Researcher: The target is a type II toxin-antitoxin system MqsR family toxin from Planococcaceae: MEEDEKVVALNKFQMMIRSGKRYFVRRNRNGVSHIQQLADLGITNIEEAWEIILELEVGHCVGGPQYDWDDRSLGRVVWIYKVEVNEIITYIKLKDEELIRGCVCISFHEDQP

The starting nanobody, numbered sequentially, is: QVQLVESGGGLVQAGGSLRLSCAASRRTSVGLIIAWFRQAPGKEREFVAKITHNPGRTTYGDSVKGRFTISRDNAEYLVYLQMDSLKPEDTAVYYCAARSPVRSSTDEDEYQYWGQGTQVTVSS

The predicted pose of the binder on its target:
């Protein structure tokens, strides 16, 4: 069941992204802007970040389903991926908000603080 | 589908210089990691140099460090290999190769796209 859930979740995220139902959370981490977090990975804009998420594979999944710590409401689950991007291990956290914002990218930054 | 076209190969005397170019077909917003490999007759293909997307991080094979320089012009989808202080041992077919910046979870890190190669011959 775990493998099937990972496949279903990733396919759903990628379908939402392709359909334009996607939202990138623009948040600072330890004083570093989201733009700089992407730049540290060799990524110039949010659109490139979405293209990378479309290349994710089930084998990149390292966590989920989990409830978002900010949101205890009904069945909004998050999934966590780790993938090497430009030779840098990258942490990606996606939240399923199908009925609202679609695929929400909560985190996209170099793994390890 | 990415197409890669090498140019700049030729015959040069030892101690000389040559500049190879690799032109990539236009791509989407996600940039590729570009590398040069070489293969001499009867030898295995050898890694020469690679460069990541902006900012370009460079890595060199031990046999070419200090003599070769890889660079890229991302706006023109061009990658260069400047080869200085050439030796007869550098004689080989040089290949430009590309891969996604995203590493696959199921395969080793392999280059998916390859050019046809350009011959470099260094005479003594």
């Amino acid at each position: 069941m775990e493998e099937d859930e990972k496949v279903v979740a990733l396919n759903k995220f990628q379908m939402m992204i392709r359909s334009g139902k996607r939202y990138f959370v623009r948040r600072n981490r330890n004083g570093v802007s989201h733009i700089q977090q992407l730049a540290d990975l060799g990524i110039t804009n949010i659109e490139e970040a979405w293209e990378i998420i479309l290349e994710l594979e089930v084998g990149h999944c390292v966590g989920g389903p989990q409830y978002d710590w900010d949101d205890r409401s009904l069945g909004r689950v998050v999934w966590i991926y780790k993938v090497e991007v430009n030779e840098i291990i990258t942490y990606i956290k996606l939240k399923d908000e199908e009925l609202i914002r679609g695929c929400v990218c909560i985190s996209f930054h170099e793994d390890q603080p | 589908q990415v197409q890669l076209v090498e140019s700049g190969g030729g015959l040069v005397q030892a101690g000389g210089s040559l500049r190879l170019s690799c032109a990539a077909s236009r791509r989407t917003s996600v940039g590729l990691i570009i590398a040069w490999f070489r293969q001499a007759p009867g030898k295995e293909r050898e890694f020469v140099a690679k460069i990541t997307h902006n900012p370009g991080r460079t890595t060199y094979g031990d046999s070419v460090k200090g003599r070769f320089t890889i660079s890229r012009d991302n706006a023109e989808y061009l990658v260069y290999l400047q080869m200085d202080s050439l030796k007869p041992e550098d004689t080989a077919v040089y290949y430009c190769a590309a891969r996604s910046p995203v590493r696959s979870s199921t395969d080793e890190d392999e280059y998916q796209y390859w050019g046809q190669g350009t011959q470099v011959t260094v005479s003594s």

Modeller: Every structure and binding outcome here is a computational prediction, not a measurement.

Researcher: What do H53->W, S105->G and T106->N do to the nanobody?

Modeller: Predicted binding is much weaker, with no reliable pose. Binder H53 and T106 only graze the target, whereas S105 hydrogen-bonds to target E57 and H60. Glycine may loosen that part of CDR3, but the substitutions cannot be separated.

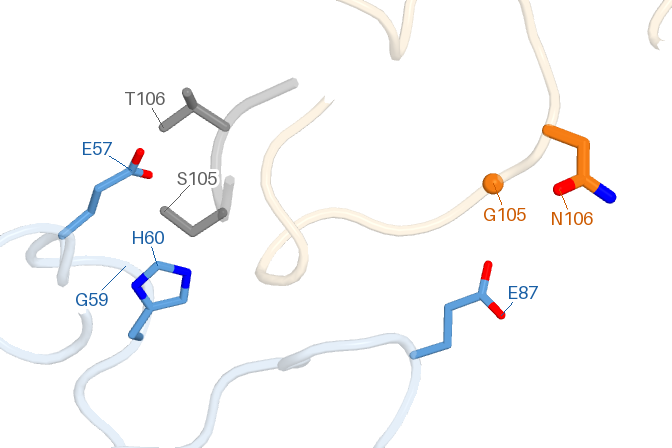
S105->G and T106->N overlaid on the baseline pose near target E57, G59, H60 and E87, with old side chains gray, new ones orange and target residues blue. These views use one predicted model apiece and draw its polar contacts as dashes; a bond that most other predictions lack is treated as absent in the text.

Researcher: What about K50->N, P55->K and S105->M?

Modeller: The modelled interaction gets weaker. In CDR2, N50 trades a salt bridge to target E87 for a hydrogen bond, and K55 rests against target D40. M105 loses the side-chain bond to target E57 and the backbone bond to H60, while binder R57 loses its bond to target N86. The new packing apparently cannot compensate.

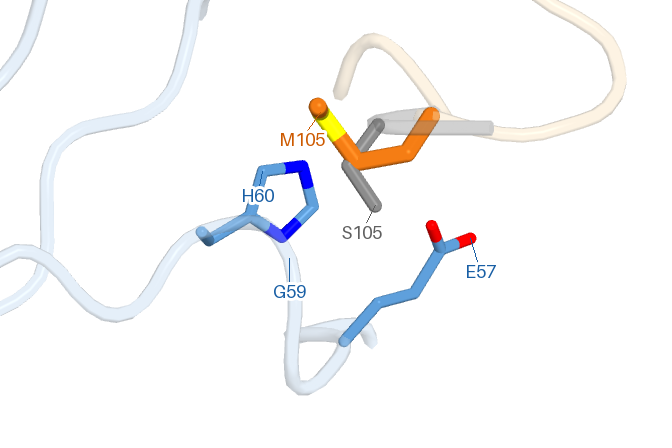
S105->M beside target E57, G59 and H60.

Researcher: And I33->M, S100->V and P101->G?

Modeller: These make predicted binding far weaker and the placement uncertain. Binder I33, in CDR1, scarcely reaches the target. Valine cannot reproduce S100's hydrogen bond to target E55, and glycine may destabilize the backbone that pairs with target N86.

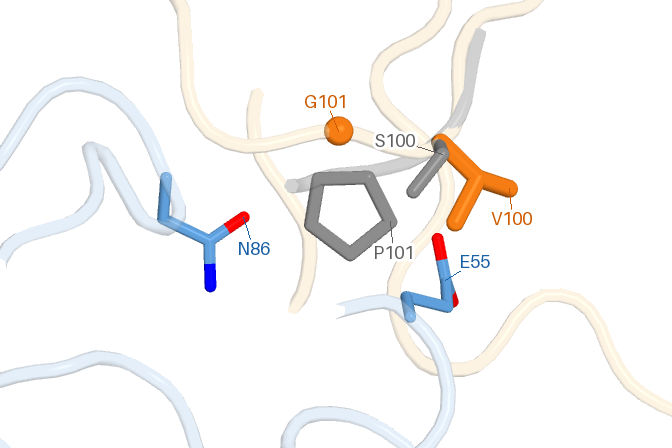
P101->G and S100->V overlaid on the baseline pose near target E55 and N86.

Researcher: How does P55->L fare alone?

Modeller: Predicted binding is essentially unchanged, so the baseline stays. Proline only brushes target A39 and G42. Leucine packs against target L41, G42 and I88, and binder N54 gains a bond to G42's backbone, yet these contacts bring no clear benefit.

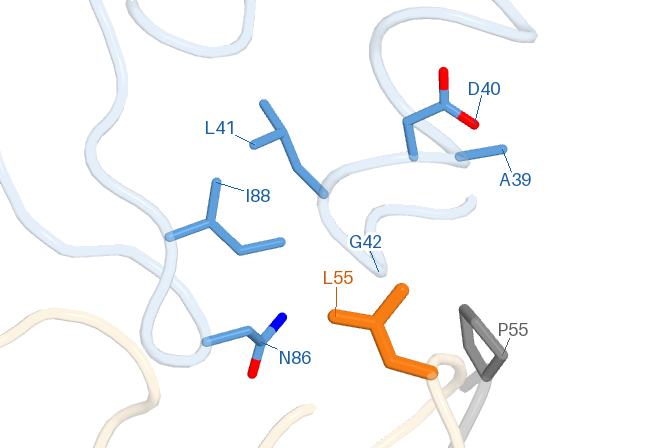
P55->L with target A39 through G42, N86 and I88.

Researcher: Suppose the candidate carries R57->F, V102->I and D109->R.

Modeller: The modelled interaction gets much weaker, and no dependable complex emerges. Phenylalanine cannot make binder R57's hydrogen bond to the target N86 backbone. I102 alters a side chain lying against target I52 and E55. R109 removes a like charge near target E84, but any benefit is hidden.

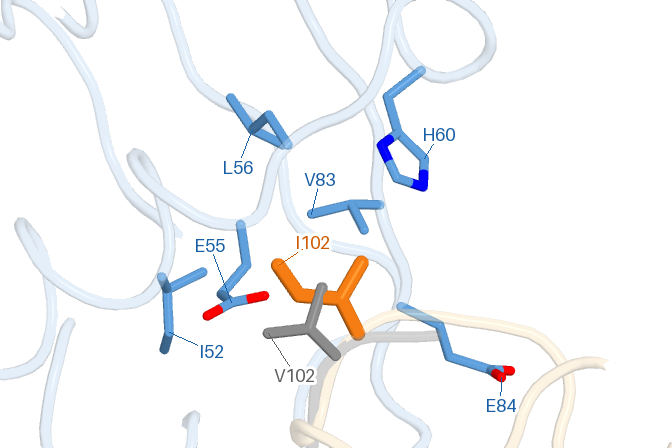
V102->I among target I52, E55, L56, H60, V83 and E84.

Researcher: What happens with R57->H, R99->N and R103->T?

Modeller: Predicted binding weakens sharply, without a credible pose. Three arginines leave a binder facing an acidic surface. R99 has no steady contact, but R57 bonds to target N86 and R103 forms a salt bridge with target E84, so those are likelier losses.

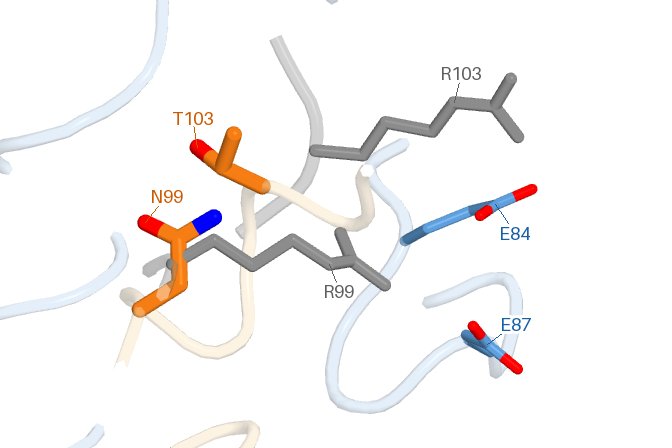
R103->T and R99->N near target E84 and E87.

Researcher: How about P55->L with R57->K and S105->G?

Modeller: Again the modelled interaction is far weaker and the pose unresolved. Leucine is tolerated alone, which points toward the other two. Lysine keeps the charge but may miss arginine's bond to target N86, and glycine removes the hydroxyl that bonds to target E57.

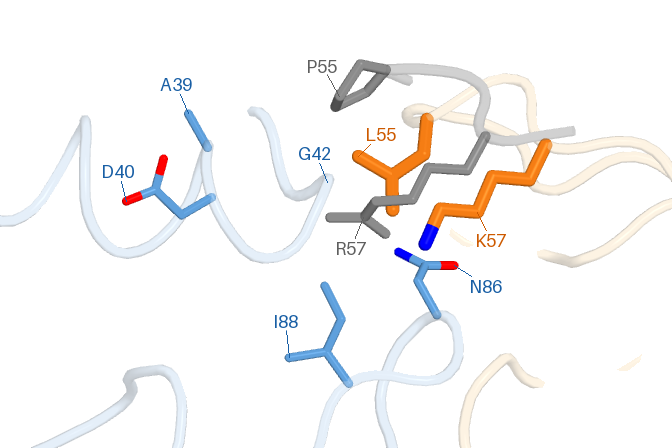
P55->L and R57->K near target A39, D40, G42, N86 and I88.

Researcher: And K50->N by itself?

Modeller: Predicted binding becomes much weaker, with no trustworthy placement. Short, neutral asparagine cannot form a salt bridge with target E87, suggesting that this charge pair matters. The contacts do not explain why the earlier candidate containing N50 keeps a pose.

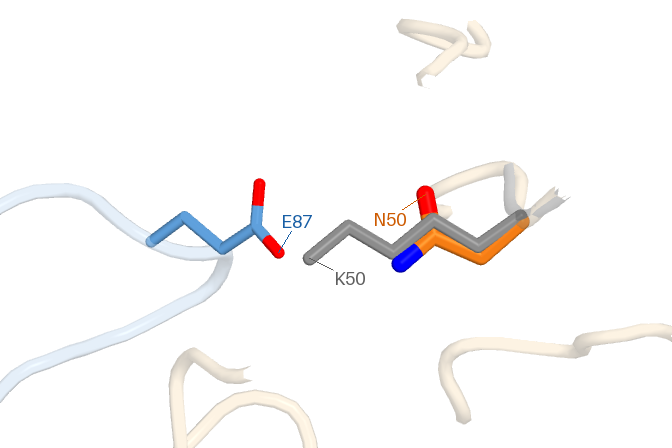
K50->N overlaid on the baseline pose near target E87.

Researcher: What comes of V30->F, T52->S and P101->G?

Modeller: A much weaker modelled interaction, with no settled orientation. Binder V30 lies against target E51, where a ring might crowd the helix. T52 only skims target N86 and E87, and glycine again may loosen CDR3 beside N86.

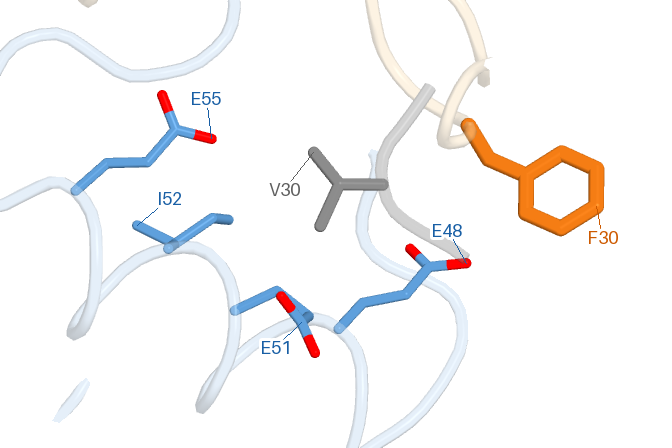
V30->F overlaid on the baseline pose near target E48, E51, I52 and E55.

Researcher: Take S29->T, R103->L and S104->W.

Modeller: Predicted binding is far weaker, and the docking is unreliable. Binder S29 is peripheral. The other substitutions remove R103's salt bridge to target E84 and S104's hydroxyl bond to target E57, putting hydrophobic groups beside carboxylates.

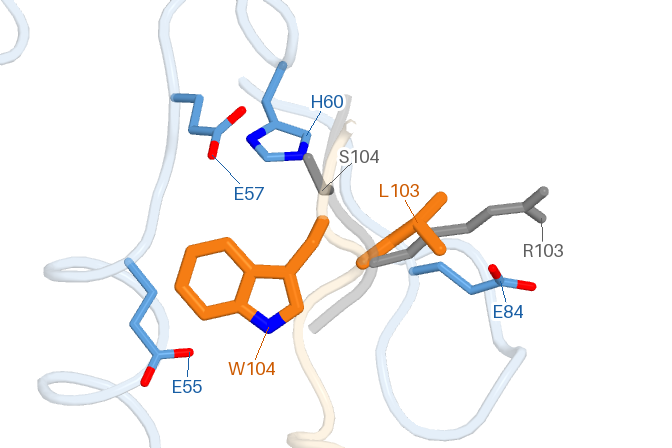
R103->L and S104->W near target E55, E57, H60 and E84.

Researcher: What about K50->R, N54->L and S104->G?

Modeller: The modelled interaction gets weaker. R50 preserves the salt bridge to target E87, and L54 packs and pairs backbones with target G42, which asparagine hardly reaches. G104 loses the hydrogen bond to target E57, a plausible cost, though not an isolated one.

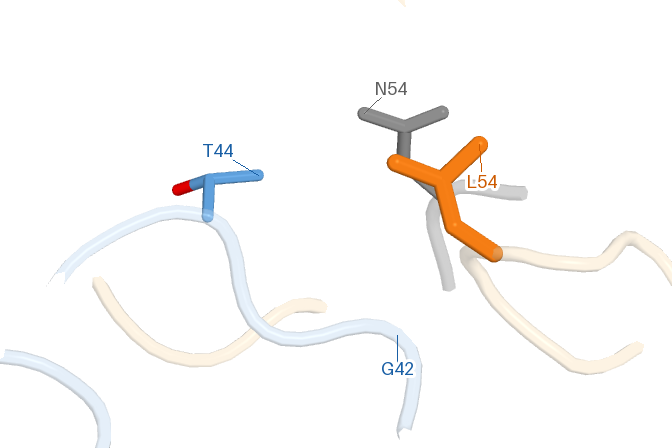
N54->L beside target G42 and T44.

Researcher: And K50->Y, S100->K and S104->T?

Modeller: Predicted binding drops steeply, leaving no convincing pose. Tyrosine gives up the charge pairing with target E87. The two serines bond to target E55 and E57, and their larger replacements may not fit, despite offering a positive charge and a hydroxyl.

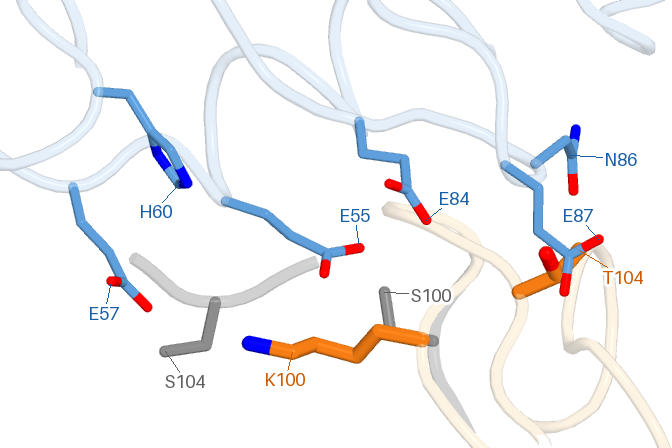
S104->T and S100->K overlaid on the baseline pose near target E55, E57, H60, E84, N86 and E87.

Researcher: How do S29->E, S100->I and S104->W fare?

Modeller: The modelled interaction is much weaker, with the binder's position undetermined. Binder E29 brings negative charge toward target E48 and E51, while the other substitutions remove the hydroxyls serving target E55 and E57. Each could contribute.

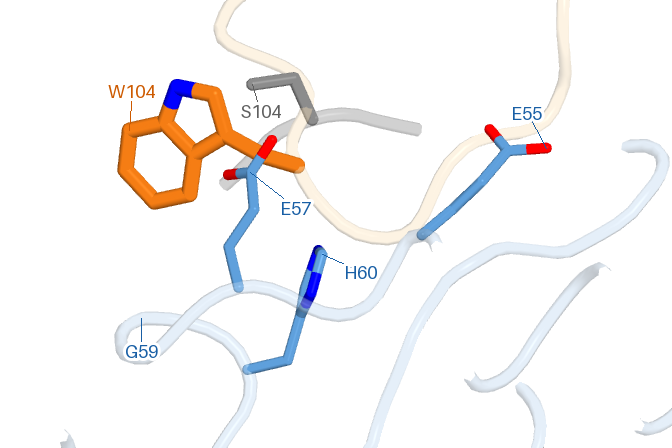
S104->W overlaid on the baseline pose near target E55, E57, G59 and H60.

Researcher: What does P101->A do?

Modeller: Predicted binding gets stronger, and this becomes the baseline. Alanine keeps the backbone bond to target N86 but loses proline's packing there. Binder V30 now meets target E55, I33 meets E87, and H53 bonds to N86, while binder S100 and V102 let go of E55. Removing the ring may let the loops resettle without glycine's floppiness.

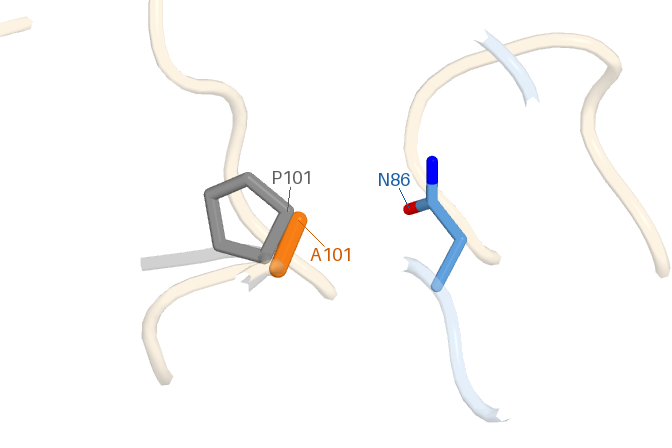
P101->A beside target N86.

Researcher: On that baseline, what about T52->V, P55->L and S105->A?

Modeller: The modelled interaction gets stronger, and all three carry forward. V52 packs against target N86 and E87 as threonine does, and L55 reaches target G42, N86 and I88, displacing no proline contact of note. A105 keeps the backbone bonds to target E57 and H60, so serine's hydroxyl appears dispensable. Binder H53 loses its bond to N86, and R57 leaves I88. No single substitution can take the credit.

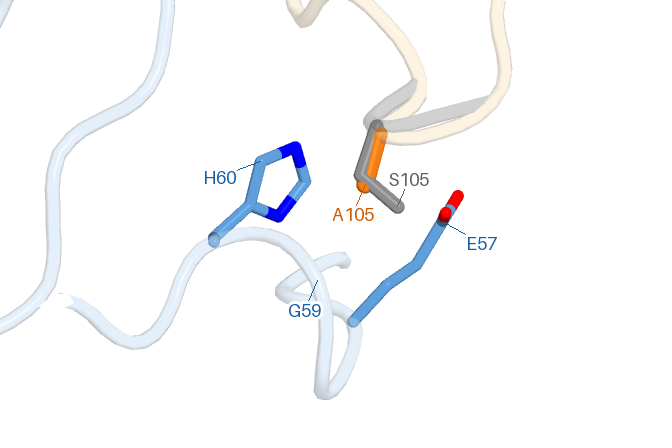
S105->A beside target E57, G59 and H60.

Researcher: And N54->R, V102->F and T106->N?

Modeller: Predicted binding is stronger, making this the new baseline. R54 keeps the bond to target G42's backbone and adds packing on N86 and a salt bridge to E48. Where valine touches target I52, F102 also reaches E55, L56, H60 and V83, apparently filling a partly hydrophobic hollow. N106 remains marginal, and binder V30 leaves target E51 and E55. The charge pair and the ring are both plausible contributors.

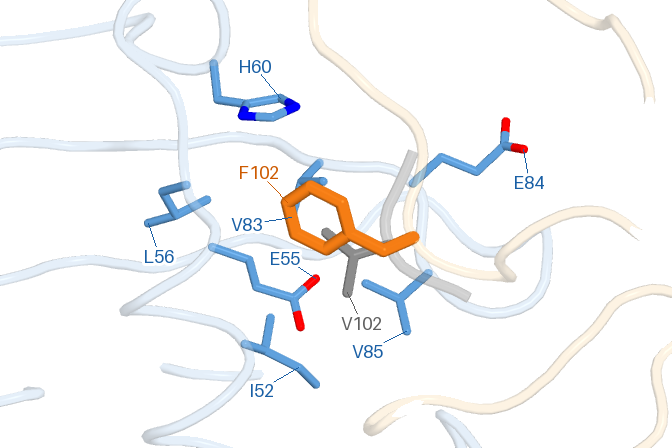
V102->F among target I52, E55, L56, H60, V83, E84 and V85.

Researcher: What about V52->R, A101->P and S104->P?

Modeller: The modelled interaction gets far weaker, with no reliable pose, so the baseline stays. Arginine may crowd target N86 and E87, where valine packs. P101 reverses an earlier gain, and P104 removes the hydroxyl bond to target E57 while constraining CDR3.

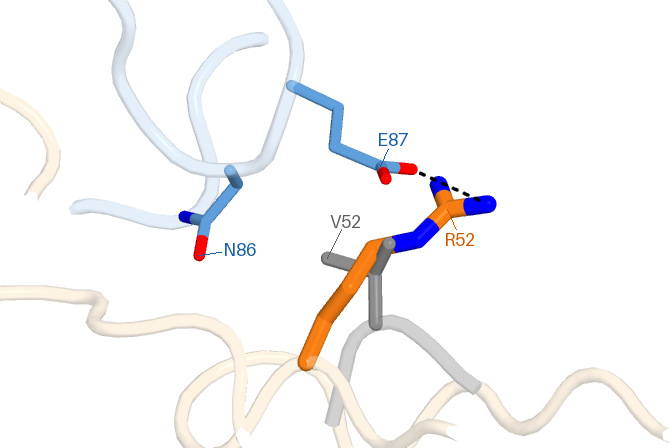
V52->R beside target N86 and E87.

Researcher: Which design comes out best?

Modeller: The one carrying T52->V, N54->R, P55->L, P101->A, V102->F, S105->A and T106->N. Its pose is confident and its predicted binding far stronger than at the start: QVQLVESGGGLVQAGGSLRLSCAASRRTSVGLIIAWFRQAPGKEREFVAKIVHRLGRTTYGDSVKGRFTISRDNAEYLVYLQMDSLKPEDTAVYYCAARSAFRSANDEDEYQYWGQGTQVTVSS

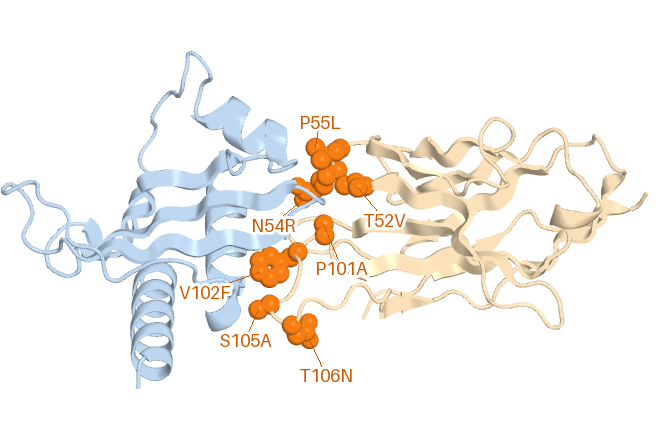
The final complex, with the target pale blue, the binder pale orange and the substituted side chains as orange spheres.

Researcher: What does this target want from a binder?

Modeller: The predictions favor positive side chains placed against its acidic residues: binder K50 and R57 at target E87, R54 at E48, and R103 at E84. They also favor CDR3 backbone bonds from binder 101 to target N86, 103 to E84 and H60, and 105 to E57 and H60. Alanine suits 101 and 105, with serine at 104 bonding to target E57. The best design adds an aromatic ring at 102, against target I52, L56 and V83, and aliphatic residues at 52 and 55 around target N86.

The predictions argue against losing the charge at binder 50 or 103, replacing R57 or S104, enlarging S100, or putting glycine at 101 or 105. Of those cautions, only K50->N is tested alone, and the rest are inferred from combined substitutions.